# A nanobody against a Chitinophagaceae RelE/ParE family toxin

A helix-borne tryptophan is the most distinctive residue of this site on a type II toxin-antitoxin system RelE/ParE family toxin from Chitinophagaceae. All structures and outcomes here were computed, and none was tested experimentally.

Target sequence: MPKYFITKKAVEDLTAIWEYTFETWSERQADKYYAMLAATFEQILEHPEMGKKYPEVDAGLMGLRVGKHIVFYRMMPANDIEVIRILHQSMDLKSRMEE

Starting nanobody, numbered sequentially rather than by an antibody scheme: EVQLVESGGGLVQPGGSLRLSCAASGRTYSINLQAWFRQAPGQEREFVAGINTKGSFQLYADSVRGRFTNSRDNSKNTLYLQMNSLRAEDTAVYYCAATRSFLLLNLLRPSSQDYWGQGTLVTVSS

Co-folded model of the target and the binder:
Amino acid sequence: MPKYFITKKAVEDLTAIWEYTFETWSERQADKYYAMLAATFEQILEHPEMGKKYPEVDAGLMGLRVGKHIVFYRMMPANDIEVIRILHQSMDLKSRMEE
Amino acid sequence: EVQLVESGGGLVQPGGSLRLSCAASGRTYSINLQAWFRQAPGQEREFVAGINTKGSFQLYADSVRGRFTNSRDNSKNTLYLQMNSLRAEDTAVYYCAATRSFLLLNLLRPSSQDYWGQGTLVTVSS
Repeated sequence: MPKYFITKKAVEDLTAIWEYTFETWSERQADKYYAMLAATFEQILEHPEMGKKYPEVDAGLMGLRVGKHIVFYRMMPANDIEVIRILHQSMDLKSRMEE
Repeated sequence: EVQLVESGGGLVQPGGSLRLSCAASGRTYSINLQAWFRQAPGQEREFVAGINTKGSFQLYADSVRGRFTNSRDNSKNTLYLQMNSLRAEDTAVYYCAATRSFLLLNLLRPSSQDYWGQGTLVTVSS
């Protein structure tokens, strides 16, 4: 059964997104947006080719737009995936990916 | 109420392997995330590995990535940690933990865990 792995950096990205949404709107909206992002990880696991290729950022990197963010991931053996980062669509993606 | 019981700790030489088990009982249907933490003498508990109860998600501390594998047997409500290529710095009491939270940020934090096991000692020594 395929699995998704998430990096600690991507967990930090999720945390920052949840905290920002909480402070800007509400806990209910933060949980809702978080749930949308988390559901996307399962969708990518089922259909790992659905994302866009981002070779300009890093070779082999895939990305799927969700709301205002892009979920960046790589395909792994055995149909597993690894979620690398979750970055706002307006960010300098290459610079933030190398952090 | 949920009860977690760890087992499988012991003494092993560097480079060796151990498999830890965490048997869960009680109202386990409310658990969304489980984790392994460890605590060396004089240190705070640190996150080692995390998993969701569906088994589709994996998160590892950088220090154990590639060496440790987390898995669940849902028919037995049992979480496993396969520890390979053990090093002296892996010596610690290992704790199984569980949370009702679905937020991954809470998986990393000892203060966010709703349930803890009693711990099992792993000693890596030549």

That tryptophan, W18, belonged to a helical surface with V11, T15, E19, D31 and Y34, which the binder covered with CDR3. CDR2 paired backbone to backbone with the target strand running from K3 to I6. Binder residues K54 and R65 formed salt bridges with target E42 and E82, respectively.

## F57I

Swapping F57 in CDR2 for isoleucine left predicted affinity about where it was. Phenylalanine had rested against target Y4 and I6, whereas the shorter isoleucine reached only Y4. An aromatic ring was apparently dispensable here. The starting design remained the running best.

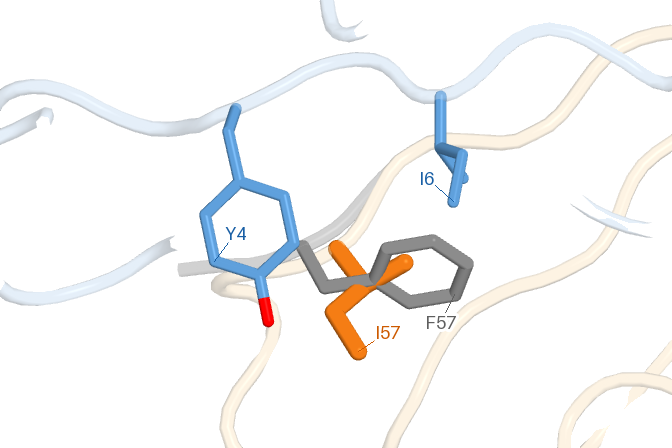
F57I beside target Y4 and I6, with the old side chain gray, the new one orange and target residues blue. Throughout, dashed lines are the polar contacts of just the one model drawn; some don't hold up in repeat predictions, and the text doesn't count them.

## F57T and Q58E

This double CDR2 mutant ranked level with the start and was not kept. T57 gave up target I6 but hydrogen-bonded to Y4. E58 preserved the glutamine's contacts with target K3 and F5 and its backbone hydrogen bonds to Y4 and I6, while adding a salt bridge to K3. The new polar bonds may only have repaid the cost of shedding water.

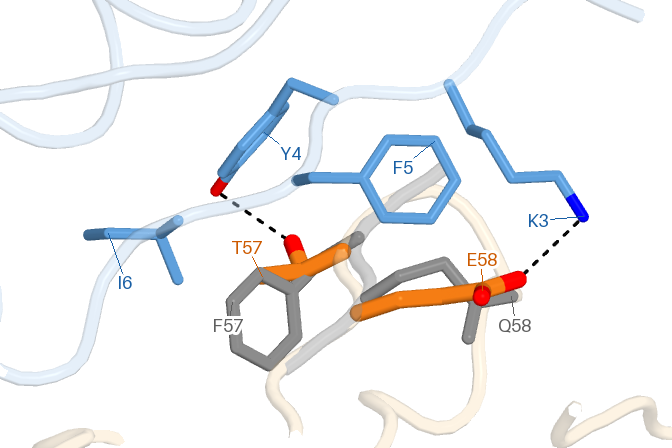
F57T and Q58E along target K3, Y4, F5 and I6.

## L108F and R109Y

Computed binding hardly moved with these CDR3 swaps, so neither was retained. F108 lay against target V11 just as leucine had. R109 had only grazed target T15 and E19, and tyrosine found no lasting partner. The rings reached nothing new, while binder Q58 lost its backbone bond to target I6 and binder L59 lost touch with V11.

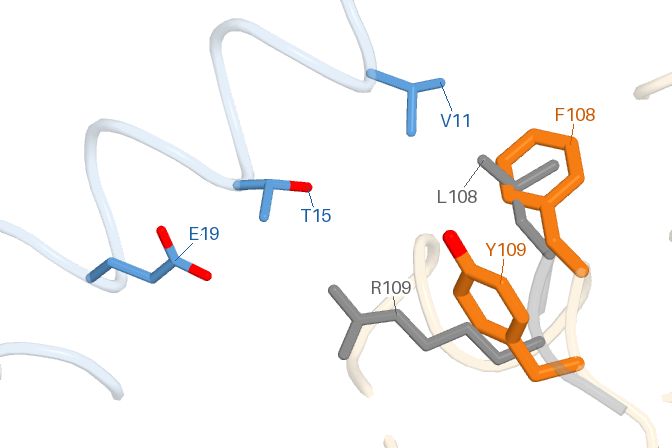
L108F and R109Y with target V11, T15 and E19.

## F57Y and L105K

Predicted affinity decreased with F57Y in CDR2 and L105K in CDR3, and both were dropped. Y57 still met target Y4 and I6, and K105 still met T15. Each swap put a polar group into a previously nonpolar side chain, but the unchanged contacts did not reveal which was responsible.

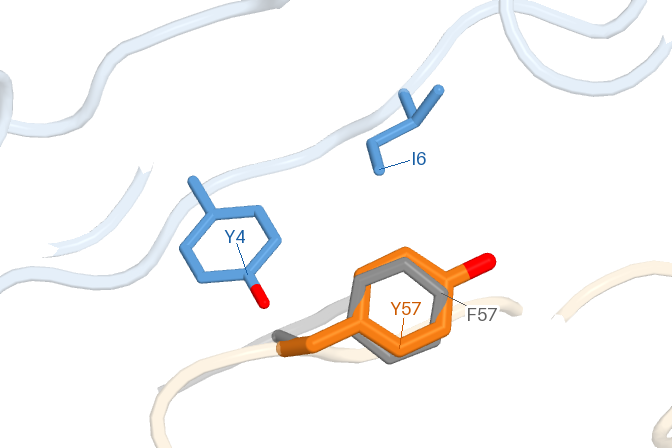
F57Y next to target Y4 and I6.

## L105R

With arginine at CDR3 position 105, computed binding went up, making this mutant the running best. Arginine leaned on target T15 as leucine had. Elsewhere, binder F102 lost a backbone hydrogen bond to target Y34, and binder L108 slipped off V11. These contacts did not explain the gain, although a positive charge might suit the neighborhood of target E19.

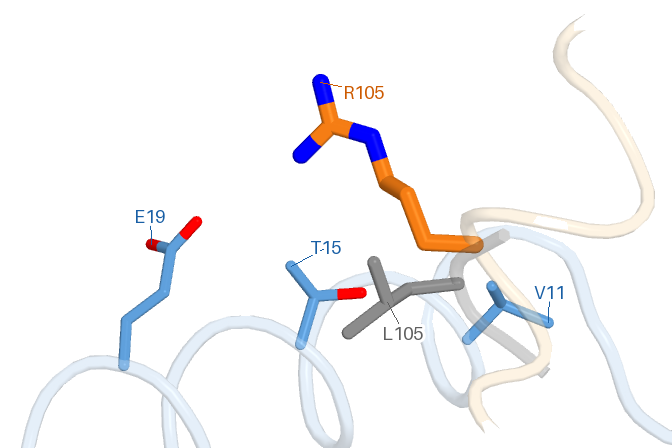
L105R near target V11, T15 and E19.

## S56F

The S56F mutant ranked far lower and was discarded. In CDR2, the small serine had hydrogen-bonded to target E42 while its backbone paired with Y4. Phenylalanine kept that pairing and touched target M1 and Y4, but had no hydroxyl to offer E42. Losing this bond, and perhaps crowding an acidic group with a nonpolar ring, probably accounted for the large drop.

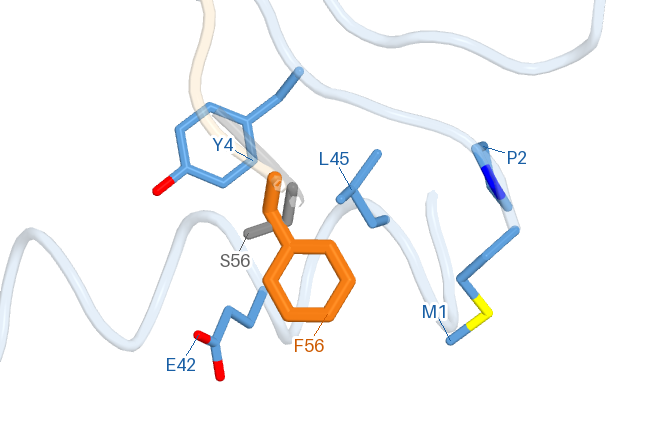
S56F among target M1, P2, Y4, E42 and L45.

## L103F

Phenylalanine at CDR3 position 103 was expected to give a weaker binder, so the running best stood. Leucine had spanned target W18 and Y34, but the ring met only Y34. The neighboring binder residue F102 also left target D31. In this setting, the bulkier side chain seemed to sit poorly against the aromatic pair.

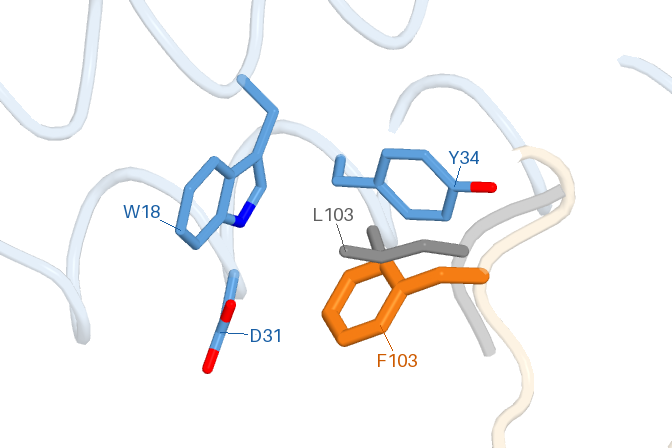
L103F with target W18, D31 and Y34.

## F57M and L103F

Combining F57M with L103F sent computed binding sharply up, and both swaps joined L105R in the running best. M57 covered target Y4 and I6 as phenylalanine had, while F103 reached both W18 and Y34. Binder L59 gained contacts with target I6 and K8, and binder L104 with I6, although S56 loosened against Y4 and F102 left D31.

Only M57 separated this mutant from the previous one, so methionine mattered in this combination. Its flexible chain may have let both loops settle more closely. It was never tried with L103, leaving open whether the ring was needed.

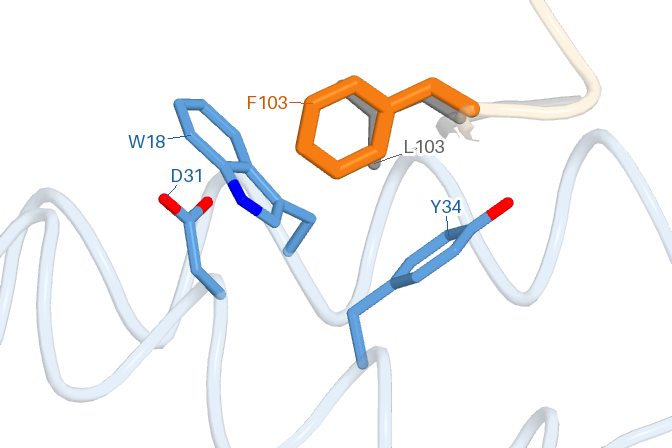
L103F in the double mutant, beside target W18, D31 and Y34.

## F103H

Histidine at position 103 made no appreciable difference to predicted affinity, and F103 stayed. The smaller, more polar ring touched target W18 and Y34 just as phenylalanine did. This suggested that fitting against both residues counted for more than being strongly hydrophobic.

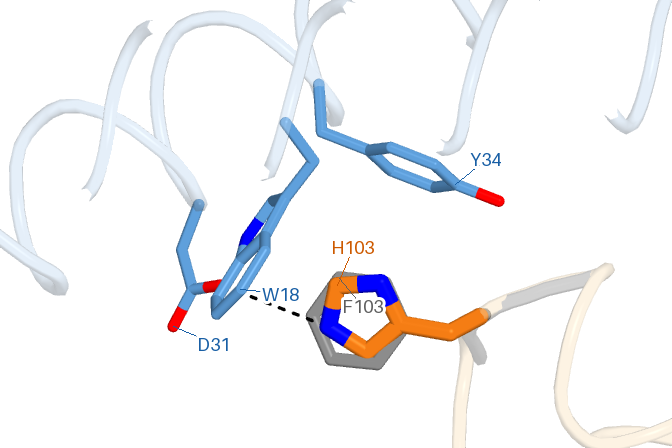
F103H against target W18, D31 and Y34.

## M57L and F103W

Computed binding went down for this pair, which was set aside. L57 kept methionine's contacts with target Y4 and I6. W103, however, lay against target D31 and Y34 instead of W18 and Y34, and binder L104 lost target I6. The indole may have been too large for the space, though a cost from branching at position 57 could not be excluded.

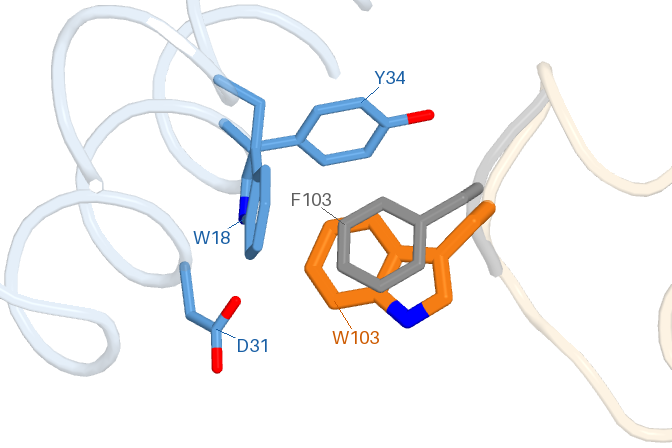
F103W with target W18, D31 and Y34.

## Q58L and Q113L

This mutant, with Q58L in CDR2 and Q113L in CDR3, ranked higher and became the running best. L58 reproduced the glutamine's contacts with target K3 and F5 and its backbone bonds to Y4 and I6. Position 113 had no stable target contact before or after. Leucine could suit the ring of F5 and the hydrocarbon stretch of K3, but the contacts gave no clear reason for the gain.

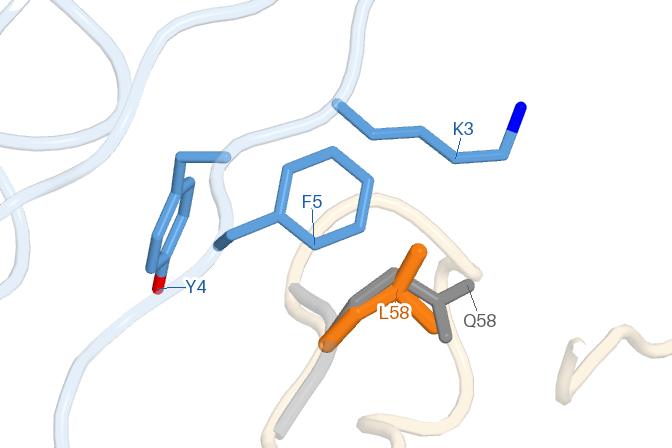
Q58L alongside target K3, Y4 and F5.

## F103A and L108M

Predicted affinity fell with these CDR3 swaps, and neither was carried forward. Alanine lost target W18 and only brushed Y34, while M108 kept target V11 and added K8. Binder R105 picked up W18 and binder F102 regained its backbone bond to Y34, but binder L59 and L104 lost K8 and V11, respectively. The gap left by the ring was a plausible cause, though the swaps were not separated.

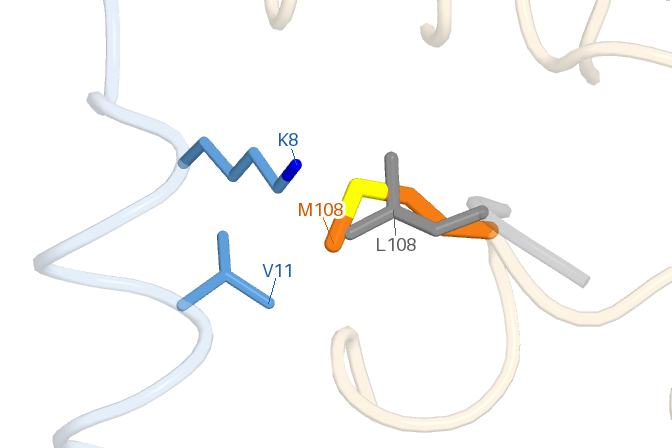
L108M near target K8 and V11.

## F102L and F103E

Together, F102L and F103E were expected to weaken binding, and the running best was unchanged. CDR3 position 102 only skimmed target Y34 with either side chain. E103 kept Y34 but lost W18 and brought a negative charge close to target D31. Repulsion and poorer aromatic coverage made the glutamate the likelier cause.

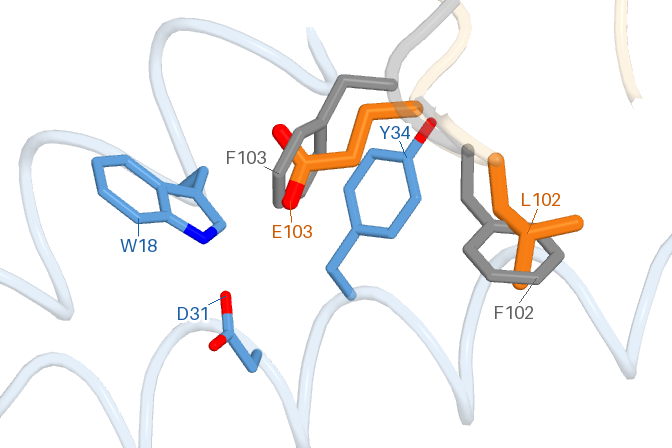
F102L and F103E with target W18, D31 and Y34.

## R100E and R109L

The ranking held steady when these two CDR3 arginines were replaced, and the swaps were not adopted. Neither position had a persistent target contact before or after, which probably explained why even a charge reversal passed without net effect.

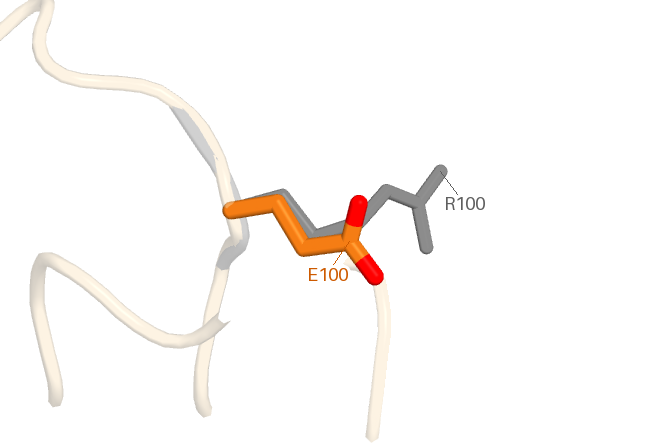
R100E, with no target residue close enough to be drawn.

## R105K

Lysine at position 105 gave much the same computed binding, so arginine remained. In the running best, R105 touched target T15 and by this point also formed a salt bridge with E19. Lysine kept only T15, and binder L108 lost target V11. The bridge therefore seemed dispensable, and a long, positive side chain may have been enough.

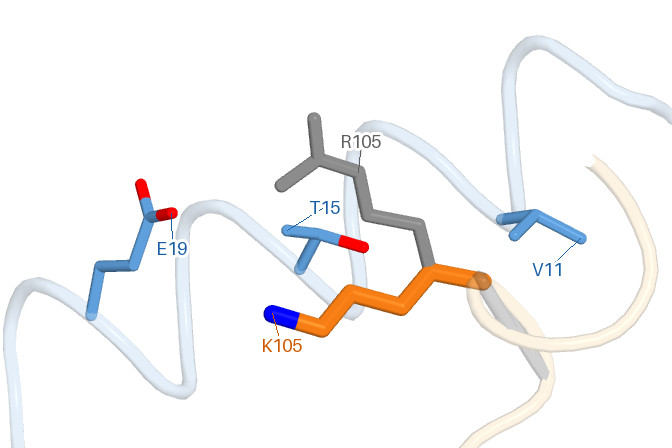
R105K near target V11, T15 and E19.

## L58Q

Restoring glutamine at position 58 left predicted affinity essentially unchanged, and L58 was retained. Both residues touched target K3 and F5 and made the same backbone bonds to Y4 and I6. The earlier gain from Q58L with Q113L thus could not be assigned to L58, and any contribution from L113 remained unexplained.

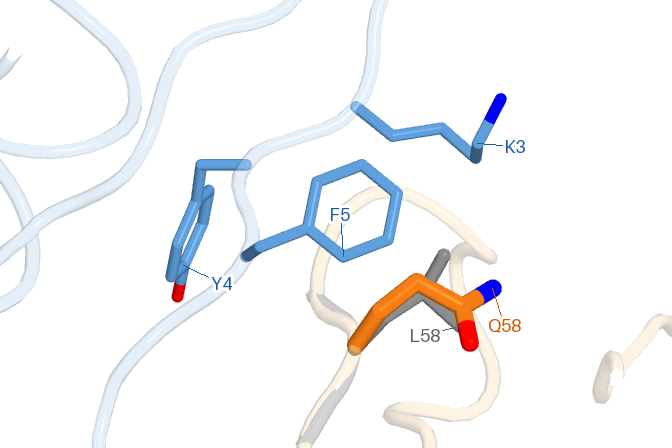
L58Q alongside target K3, Y4 and F5.

## The resulting design

The overall best carried F57M, Q58L, L103F, L105R and Q113L. It ranked far higher than the start, and its interface was predicted with confidence.

Final sequence: EVQLVESGGGLVQPGGSLRLSCAASGRTYSINLQAWFRQAPGQEREFVAGINTKGSMLLYADSVRGRFTNSRDNSKNTLYLQMNSLRAEDTAVYYCAATRSFFLRNLLRPSSLDYWGQGTLVTVSS

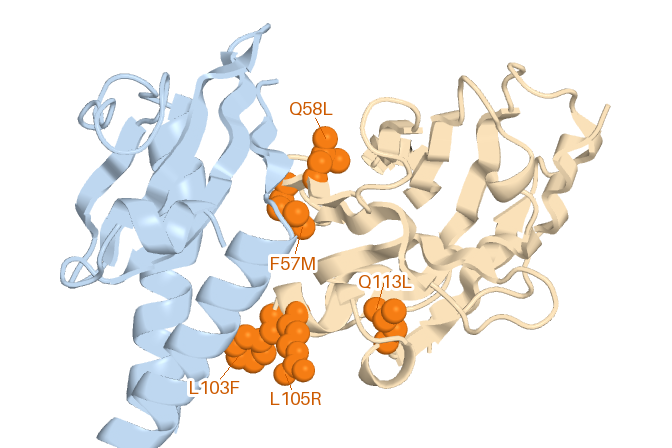
The whole final complex, with the target pale blue, the binder pale orange and side chains that differ from the start as orange spheres.

## What the target wants

Along the target's strand, the predictions favored backbone pairing through binder positions 56 and 58, with a small hydrogen-bonding serine at 56 facing target E42. Methionine at 57, over target Y4 and I6, did best in combination with F103, while 58 accepted leucine or glutamine. Binder K54 and R65 supplied salt bridges, and binder Y60 lay against target F5, but none of these was varied.

On the helices, the predictions favored a medium-sized side chain at binder position 103 that reached both target W18 and Y34, such as phenylalanine or histidine alongside M57. Position 105 suited arginine or lysine near target T15 and E19. Binder leucines 59, 104 and 108 covered the nonpolar patch around target I6 and V11.

The predictions argued most strongly against a bulky nonpolar ring at 56. They also disfavored mutants whose residue 103 lost target W18, including those with alanine, tryptophan or glutamate, the last of which also placed a like charge beside target D31.